# Minibinder variants against a DUF4188 domain-containing protein

The binder covers a largely hydrophobic surface of the DUF4188 domain-containing protein from a Chloroflexia bacterium. A helical stretch runs beside several strands there, bordered by arginines and tryptophan-bearing loops.

Target sequence: MRKRTPTVQADRYRADFPEGTVVLLIGMRVNSIWRLRTWLPVFVAMPRMLRELARQPELGLLGARTEVAWRRATVIQYWESMDKLMAYSAANDREHLPAWKAYNVSAKRSGPVVGIWHEAYAVHPSTSHIVYRHMPAFGMASAVGEVPKQPVRGHREARSRGIHDVRIMPGNFSASRHHTAPE

Starting design, a 67-residue minibinder: VKEKAEWVLFGLAILVFKAPDDARKMLEKVMAASDDEMEALLDEFKDELKDKLTDEEVNAFEDKLNQ

Folding the sequences together gives this model.
């Protein structure tokens, strides 16, 4: 298949972001891979939540990225505020709370076939460090619209990309990379 | 054989996020299948996954199987 080269910035860039922005890390880990009937429904529920949020920006999601690795998926989400995140997570008439309840029922019946987790952090520009070099629109900068408007060679129609990006991570990259300090 | 099935399971996890409607249809088949039918169903999914994933995605997983 022909390679698609994403648009990247020639120069290093940084991004500011509004006070009160929240970074949510939410993920799934398949502990018993052969129990397909148990873990696959849990994985399928996540895109429903992301689709709902993409259709209704007023709910507070600014952007999301999914990274899939062996037996794991992690979604990085950028939210306007903790209040909006919590309101969405607790709403009975939205996708999240029913899916959470269904997971708990399945986990009680089936044991630890699939794990889920989430961590939410309110972040502050004054205590944050954000730098990109030779990167396309990415992460916080993409979510809050603070990406330089002058792309370089390799430009593709990046403007048609939605707020949700999916990436494939090789091997156990995330397990060892956290310990070795980021660049 | 075991490595082949693991390929399909990883491909399904990728597909869930890249093509959720297709993954939901595959989920329905999984929930309806008996244990005896499951191996044949996974073989069917292998062909469908090759049609829906990029060559890079397929090759990255196959490289992992050779480790």
């Amino acid at each position: 298949m022909r390679k698609r080269t994403p648009t990247v910035q020639a120069d290093r860039y940084r991004a500011d972001f509004p006070e009160g922005t929240v970074v949510l890390l939410i993920g799934m880990r398949v502990n018993s891979i052969w129990r397909l009937r148990t873990w696959l429904p849990v994985f399928v529920a996540m895109p429903r939540m992301l689709r709902e949020l993409a259709r209704q920006p007023e709910l507070g999601l600014l952007g999301a990225r999914t990274e899939v690795a062996w037996r794991r998926a992690t979604v990085i989400q950028y939210w306007e505020s903790m209040d909006k995140l919590m309101a969405y997570s607790a709403a009975n008439d939205r996708e999240h709370l029913p899916a959470w309840k269904a997971y708990n029922v399945s986990a009680k019946r089936s044991g630890p076939v699939v794990g889920i987790w989430h961590e939410a952090y309110a972040v502050h520009p004054s205590t944050s460090h954000i730098v990109y070099r030779h990167m396309p629109a990415f992460g916080m900068a993409s979510a809050v619209g603070e990406v330089p408007k002058q792309p370089v060679r390799g430009h593709r129609e990046a403007r048609s990309r939605g707020i949700h990006d999916v990436r494939i991570m090789p091997g156990n990259f995330s397990a060892s990379r956290h310990h070795t300090a980021p660049e | 054989v075991k490595e082949k099935a693991e390929w399909v399971l990883f491909g399904l996890a990728i597909l869930v996020f890249k093509a959720p409607d297709d993954a939901r249809k595959m989920l329905e088949k999984v929930m309806a299948a008996s244990d005896d039918e499951m191996e044949a169903l996974l073989d069917e999914f292998k062909d469908e996954l090759k049609d829906k994933l990029t060559d890079e995605e397929v090759n990255a997983f196959e490289d992992k199987l050779n480790q």

Of the binder's four helices, helix 1 lies across the hydrophobic surface, from target Trp34 to target Val166. Helix 2 follows the target's helical stretch, the start of helix 3 meets target Arg37, and helix 4 reaches target Trp70. All structures and binding outcomes described here come from computation, not from measurement.

Round 1. F10M in helix 1 and D35E in helix 3 together give a design that is predicted to bind worse than the start. Binder Met10 touches target Ala69 and Trp70 as the phenylalanine does, and binder Glu35 keeps the salt bridge to target Arg37. These contacts do not explain the loss, and neither edit can be blamed alone. The start remains the running best.

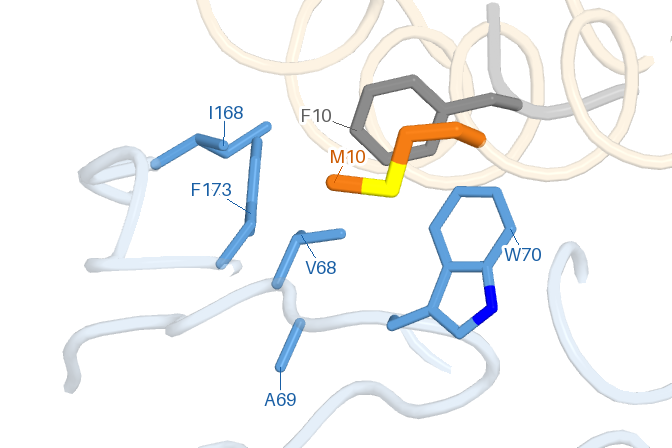
F10M near target Val68, Ala69 and Trp70, with the old side chain in gray, the new one in orange and target residues in blue. Throughout, dashed lines are the polar contacts of just the one model drawn; the text counts only contacts that most of the models share.

Round 2. V16I, in helix 1, underperforms in silico and is dropped. Binder Val16 nestles against target Phe43, Val44 and Pro47, whereas the isoleucine variant cannot be placed reliably on the target. The site may be too snug for an extra methyl group, though there is no trustworthy structure to confirm this.

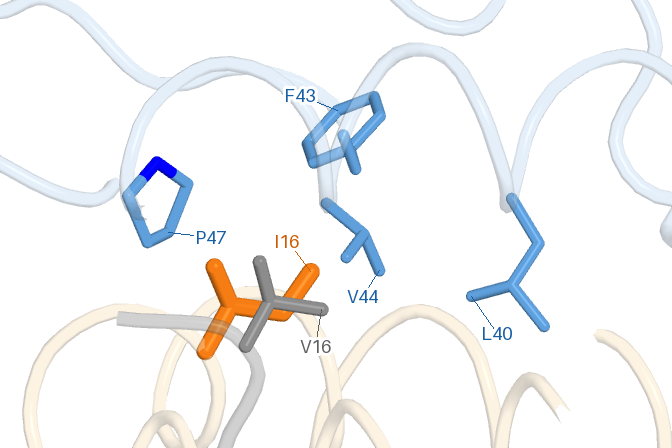
V16I beside target Leu40, Phe43, Val44 and Pro47.

Round 3. With R24E in helix 2, the design is predicted to bind more tightly. Binder Arg24 has no lasting contact with the target, but Glu24 rests on target Val44 and forms a salt bridge with target Arg48. Binder Val30 also picks up target Leu40. Reversing the charge probably turns repulsion into attraction, and the edit joins the running best.

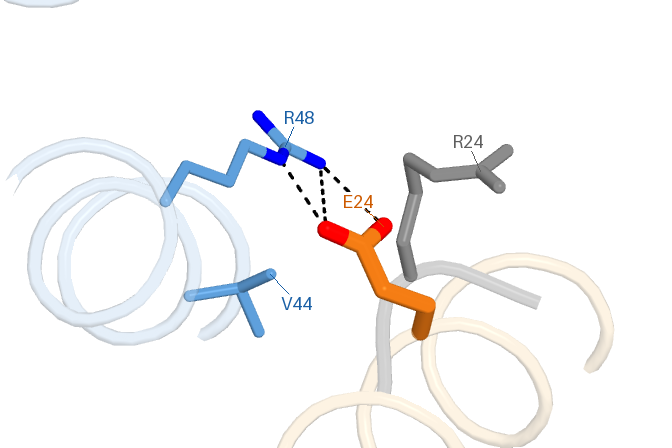
R24E with target Val44 and Arg48.

Round 4. A variant with F10N and A13I, both in helix 1, is expected to be a stronger binder. Binder Phe10 lies against target Val68, Ala69 and Trp70; Asn10 keeps Trp70 and meets target Arg71, hydrogen-bonding to its backbone. Binder Ala13 touches only target Phe43, while Ile13 also reaches target Trp39, Val68 and Arg71. Binder Phe17 loses target Val68. Fuller packing, the hydrogen bond or both could account for the gain, and both edits are carried forward.

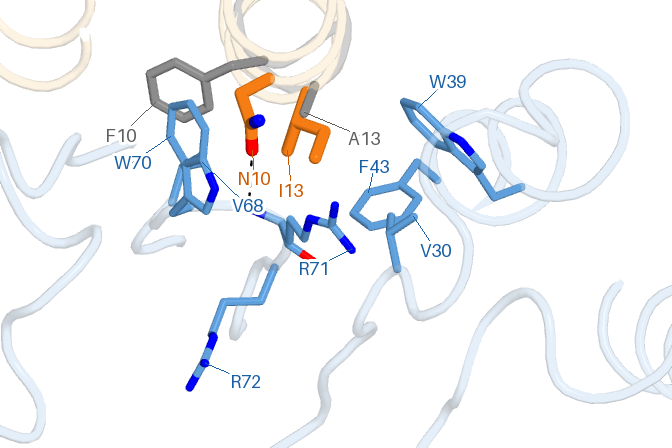
F10N and A13I among target Trp39, Phe43, Val68, Trp70 and Arg71.

Round 5. L42M, in helix 3, leaves predicted binding about the same. Leucine and methionine each just graze target Leu36, so this exchange of nonpolar side chains probably has little to act on. The running best keeps Leu42.

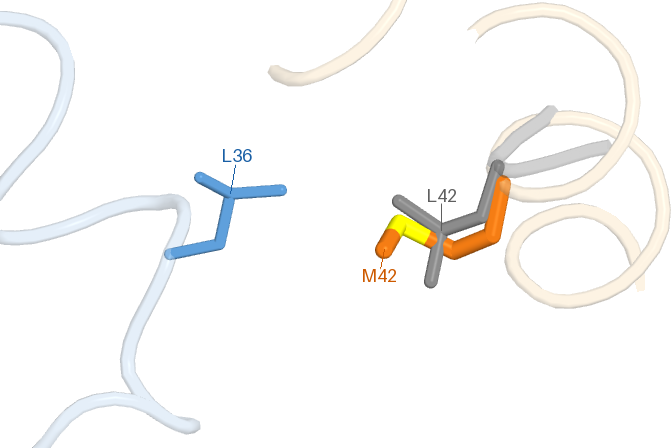
L42M near target Leu36.

Round 6. F61I, in helix 4, outperforms the running best in silico by a wide margin and is kept. Binder Phe61 contacts target Trp70, while Ile61 contacts both Trp70 and target Phe173. A compact, branched side chain may fit these rings better than another ring does. Helix 1 contacts also change and may contribute: binder Leu9 trades target Trp34 and Leu36 for target Val30 and Arg71, binder Leu12 gains target Trp39, and binder Glu6 leaves target Ile33.

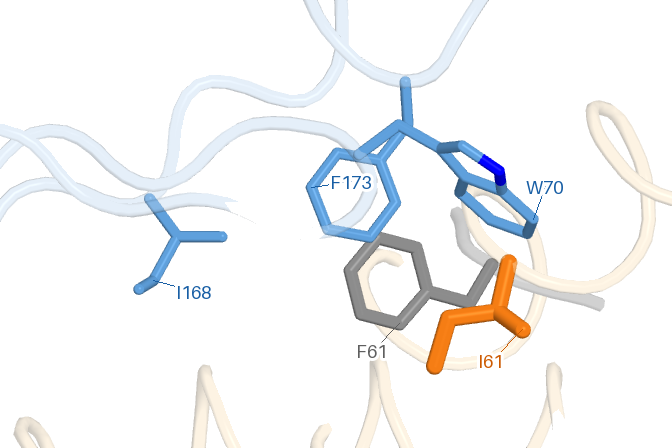
F61I with target Trp70, Ile168 and Phe173.

Round 7. The L65I variant, in helix 4, is predicted to bind about as well as the running best and is set aside. Both isomers lean on target Trp70, which suggests that the location of the branch matters little here.

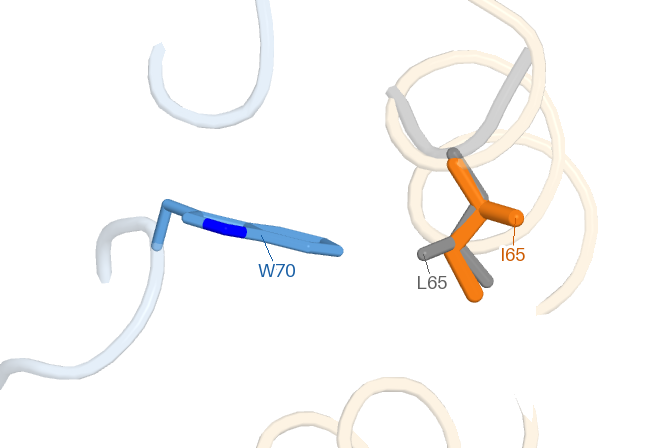
L65I beside target Trp70.

Round 8. E57Q, also in helix 4, performs about the same in silico and is not kept. Binder Glu57 touches target Ile168, while neutral Gln57 has no consistent partner. Binder Ile14, Phe17 and Lys64 also lose target Ile168, Val166 and Phe173, respectively. The contacts do not show why these losses cost so little.

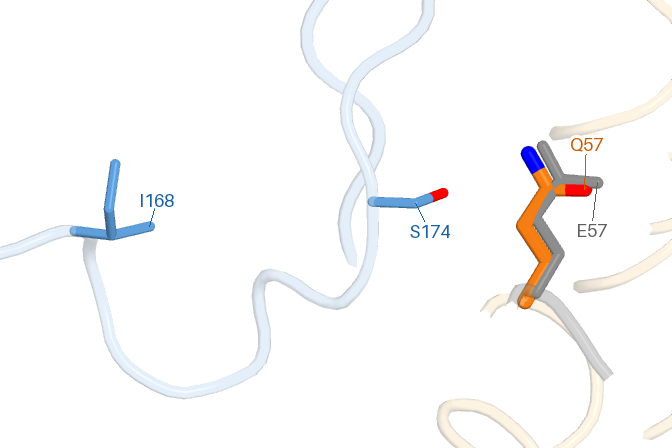
E57Q near target Ile168 and Ser174.

Round 9. With L15F in helix 1, the design is expected to be a weaker binder, so Leu15 stays. Neither side chain steadily engages the target, yet nearby contacts change. Binder Leu9 returns from target Val30 and Arg71 to target Trp34 and Leu36, and binder Leu12 swaps target Trp39 for Leu36. The bulkier ring may act indirectly, altering how the helix sits.

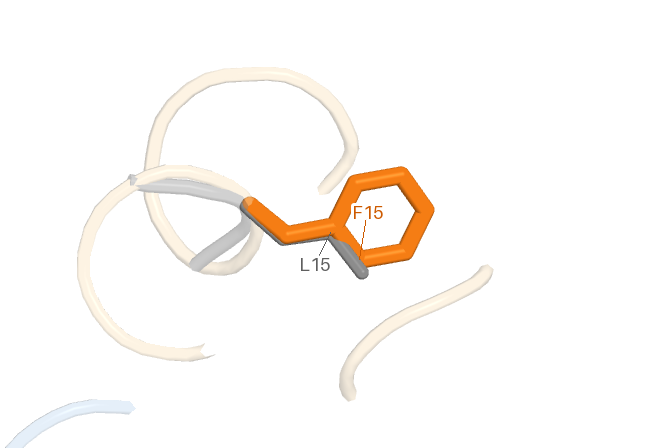
L15F, with no target residue close enough to be drawn.

Round 10. V16M, in helix 1, is predicted to bind more weakly and is dropped. Methionine retains the valine's partners, target Phe43, Val44 and Pro47. Elsewhere, binder Glu24 loses target Val44 and binder Lys64 loses target Phe173, while binder Glu6 gains target Ile33 and binder Phe17 gains target Leu50. Taken with V16I, this suggests little room for anything larger than valine.

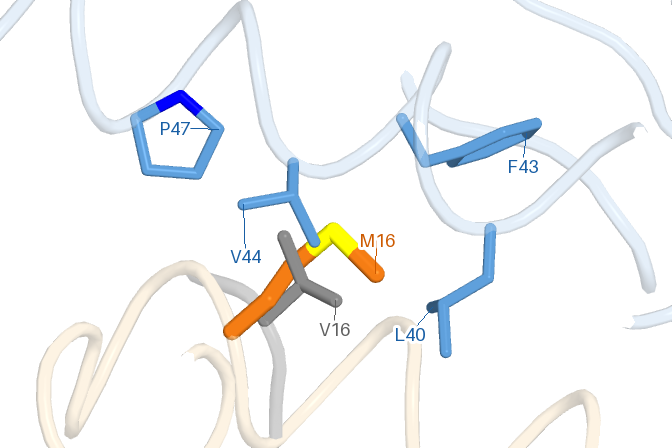
V16M beside target Leu40, Phe43, Val44 and Pro47.

Round 11. V1F, at the binder's N-terminus, makes no clear difference to predicted binding. Valine and phenylalanine both lie against target Trp34, and a ring seems to add little at what may be a mobile chain end. The running best keeps Val1.

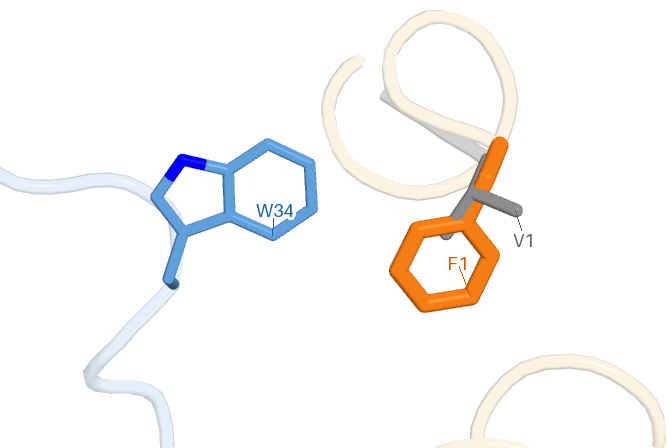
V1F with target Trp34.

Round 12. The E6K variant, in helix 1, is predicted to bind worse and is discarded. Binder Glu6 rests against target Trp70, hydrogen-bonds to it and forms a salt bridge with target Arg71; Lys6 only brushes Trp70. Losing these bonds and placing a positive charge near an arginine is the likely cost. Binder Val1 also loses target Trp34, and binder Leu9 leaves target Val30 and Arg71, although helix 1 gains contacts with target Leu36 and Trp39.

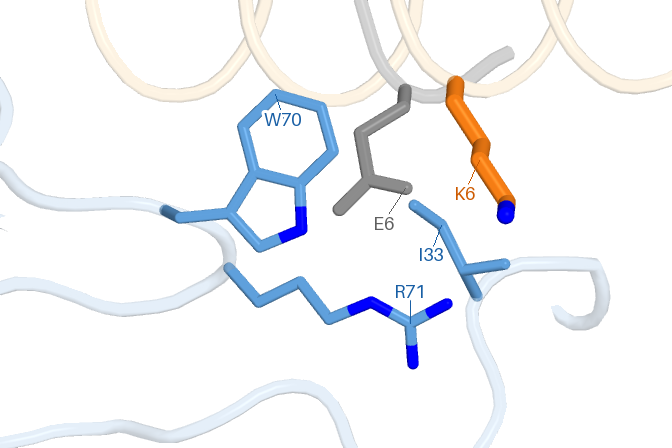
E6K near target Ile33, Trp70 and Arg71.

Round 13. V30Y, in helix 2, is expected to make a far weaker binder and is dropped. Binder Val30 fits against target Leu36, Arg37 and Leu40, of which Tyr30 retains only Leu36. The phenol ring is probably too large for this spot and may push the binder out of position, since contacts at binder Val1 and along helix 1 shift as they do with E6K.

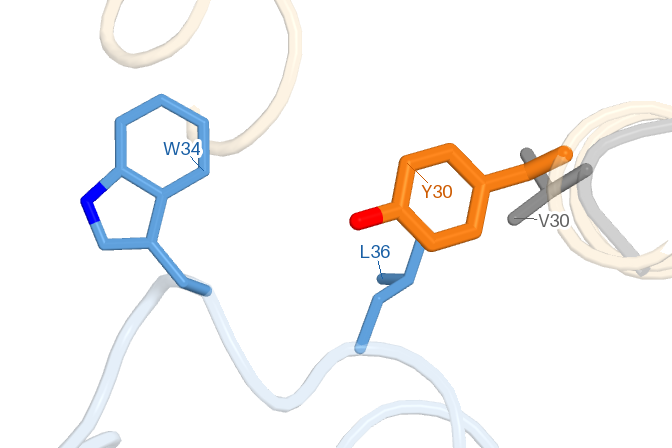
V30Y near target Trp34 and Leu36, with the old binder laid onto the new pose.

Round 14. V1K, at the N-terminus, is on a par with the running best in silico and is not adopted. Like valine, lysine touches target Trp34, presumably through its hydrocarbon stem. The position appears to accept aliphatic, aromatic and positively charged side chains alike.

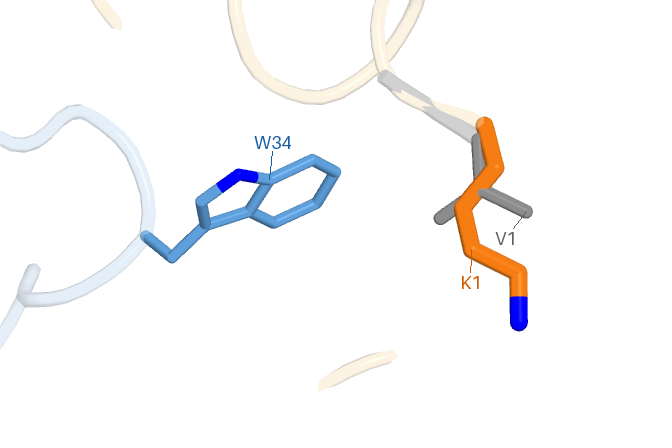
V1K with target Trp34.

Round 15. With Q67S at the binder's C-terminus, predicted binding is essentially unchanged. Binder Gln67 touches target Ala175 and hydrogen-bonds to its backbone, while the shorter serine makes no stable contact. A terminal hydrogen bond may be worth little when water competes for it. The running best retains Gln67.

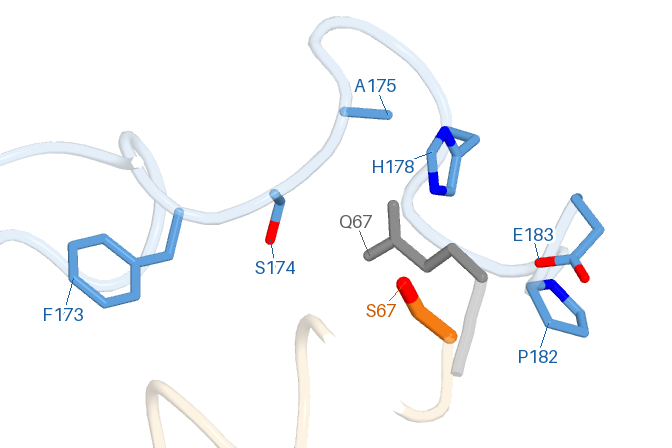
Q67S near target Phe173, Ser174, Ala175 and His178.

Round 16. K64R, in helix 4, is predicted to bind about equally well and is not carried forward. Binder Lys64 lies along target Trp70 and Phe173, whereas arginine preserves the charge but touches only Trp70. The Phe173 contact from this position seems dispensable.

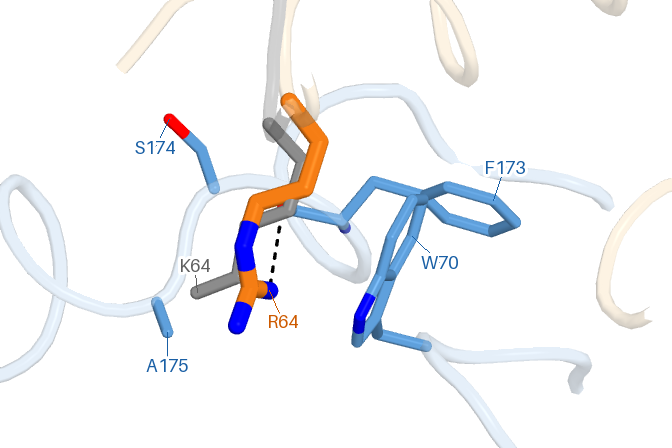
K64R with target Trp70, Phe173, Ser174 and Ala175.

Round 17. The pairing of F17G in helix 1 with K64E in helix 4 underperforms in silico, and neither edit is kept. Binder Phe17 sits among target Met28, Met46, Pro47, Thr66, Ala73 and Val166, while Gly17 scarcely reaches Val166. Binder Glu64 maintains the lysine's contacts with target Trp70 and Phe173, but binder Ala60 loses Phe173. The emptied pocket and glycine's low helix propensity are plausible causes, though the charge reversal may also contribute.

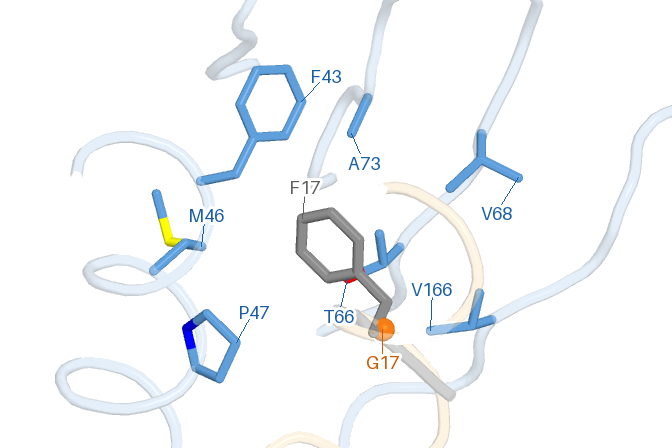
F17G among target Met46, Pro47, Thr66, Ala73 and Val166.

The best design overall carries F10N, A13I, R24E and F61I. It is predicted to bind far better than the start, and its interface is modelled with confidence.

Final sequence: VKEKAEWVLNGLIILVFKAPDDAEKMLEKVMAASDDEMEALLDEFKDELKDKLTDEEVNAIEDKLNQ

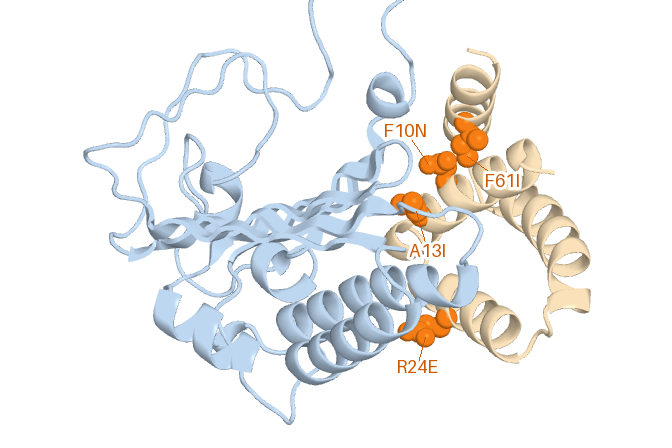
The whole final complex, with the target in pale blue, the binder in pale orange and the side chains that differ from the start as orange spheres.

Against this target, the predictions favor a nonpolar face on binder helix 1: Leu9 and Leu12 on target Trp39, Ile13 by target Phe43 and Val68, a small Val16 against target Val44 and Pro47, and aromatic Phe17 in the pocket by target Met28 and Met46. Compact, branched side chains are also preferred at binder position 30, where valine meets target Leu36 and Leu40, and at binder position 61, where isoleucine meets target Trp70 and Phe173.

Around this core, the predictions favor acids facing the target's arginines: binder Glu6 with target Arg71, and binder Glu24 with target Arg48. Binder Asp21 and Asp35 make similar modelled pairs with target Arg51 and Arg37, though neither is tested alone. Binder Asn10 bonds to the target backbone, but its contribution cannot be separated from that of binder Ile13.

The predictions disfavor extra bulk at binder positions 15, 16 and 30, positive charge at 6 and 24, and probably removal of the ring at 17. The edits tried at binder positions 1, 42, 57, 65 and 67, and arginine at 64, make little predicted difference.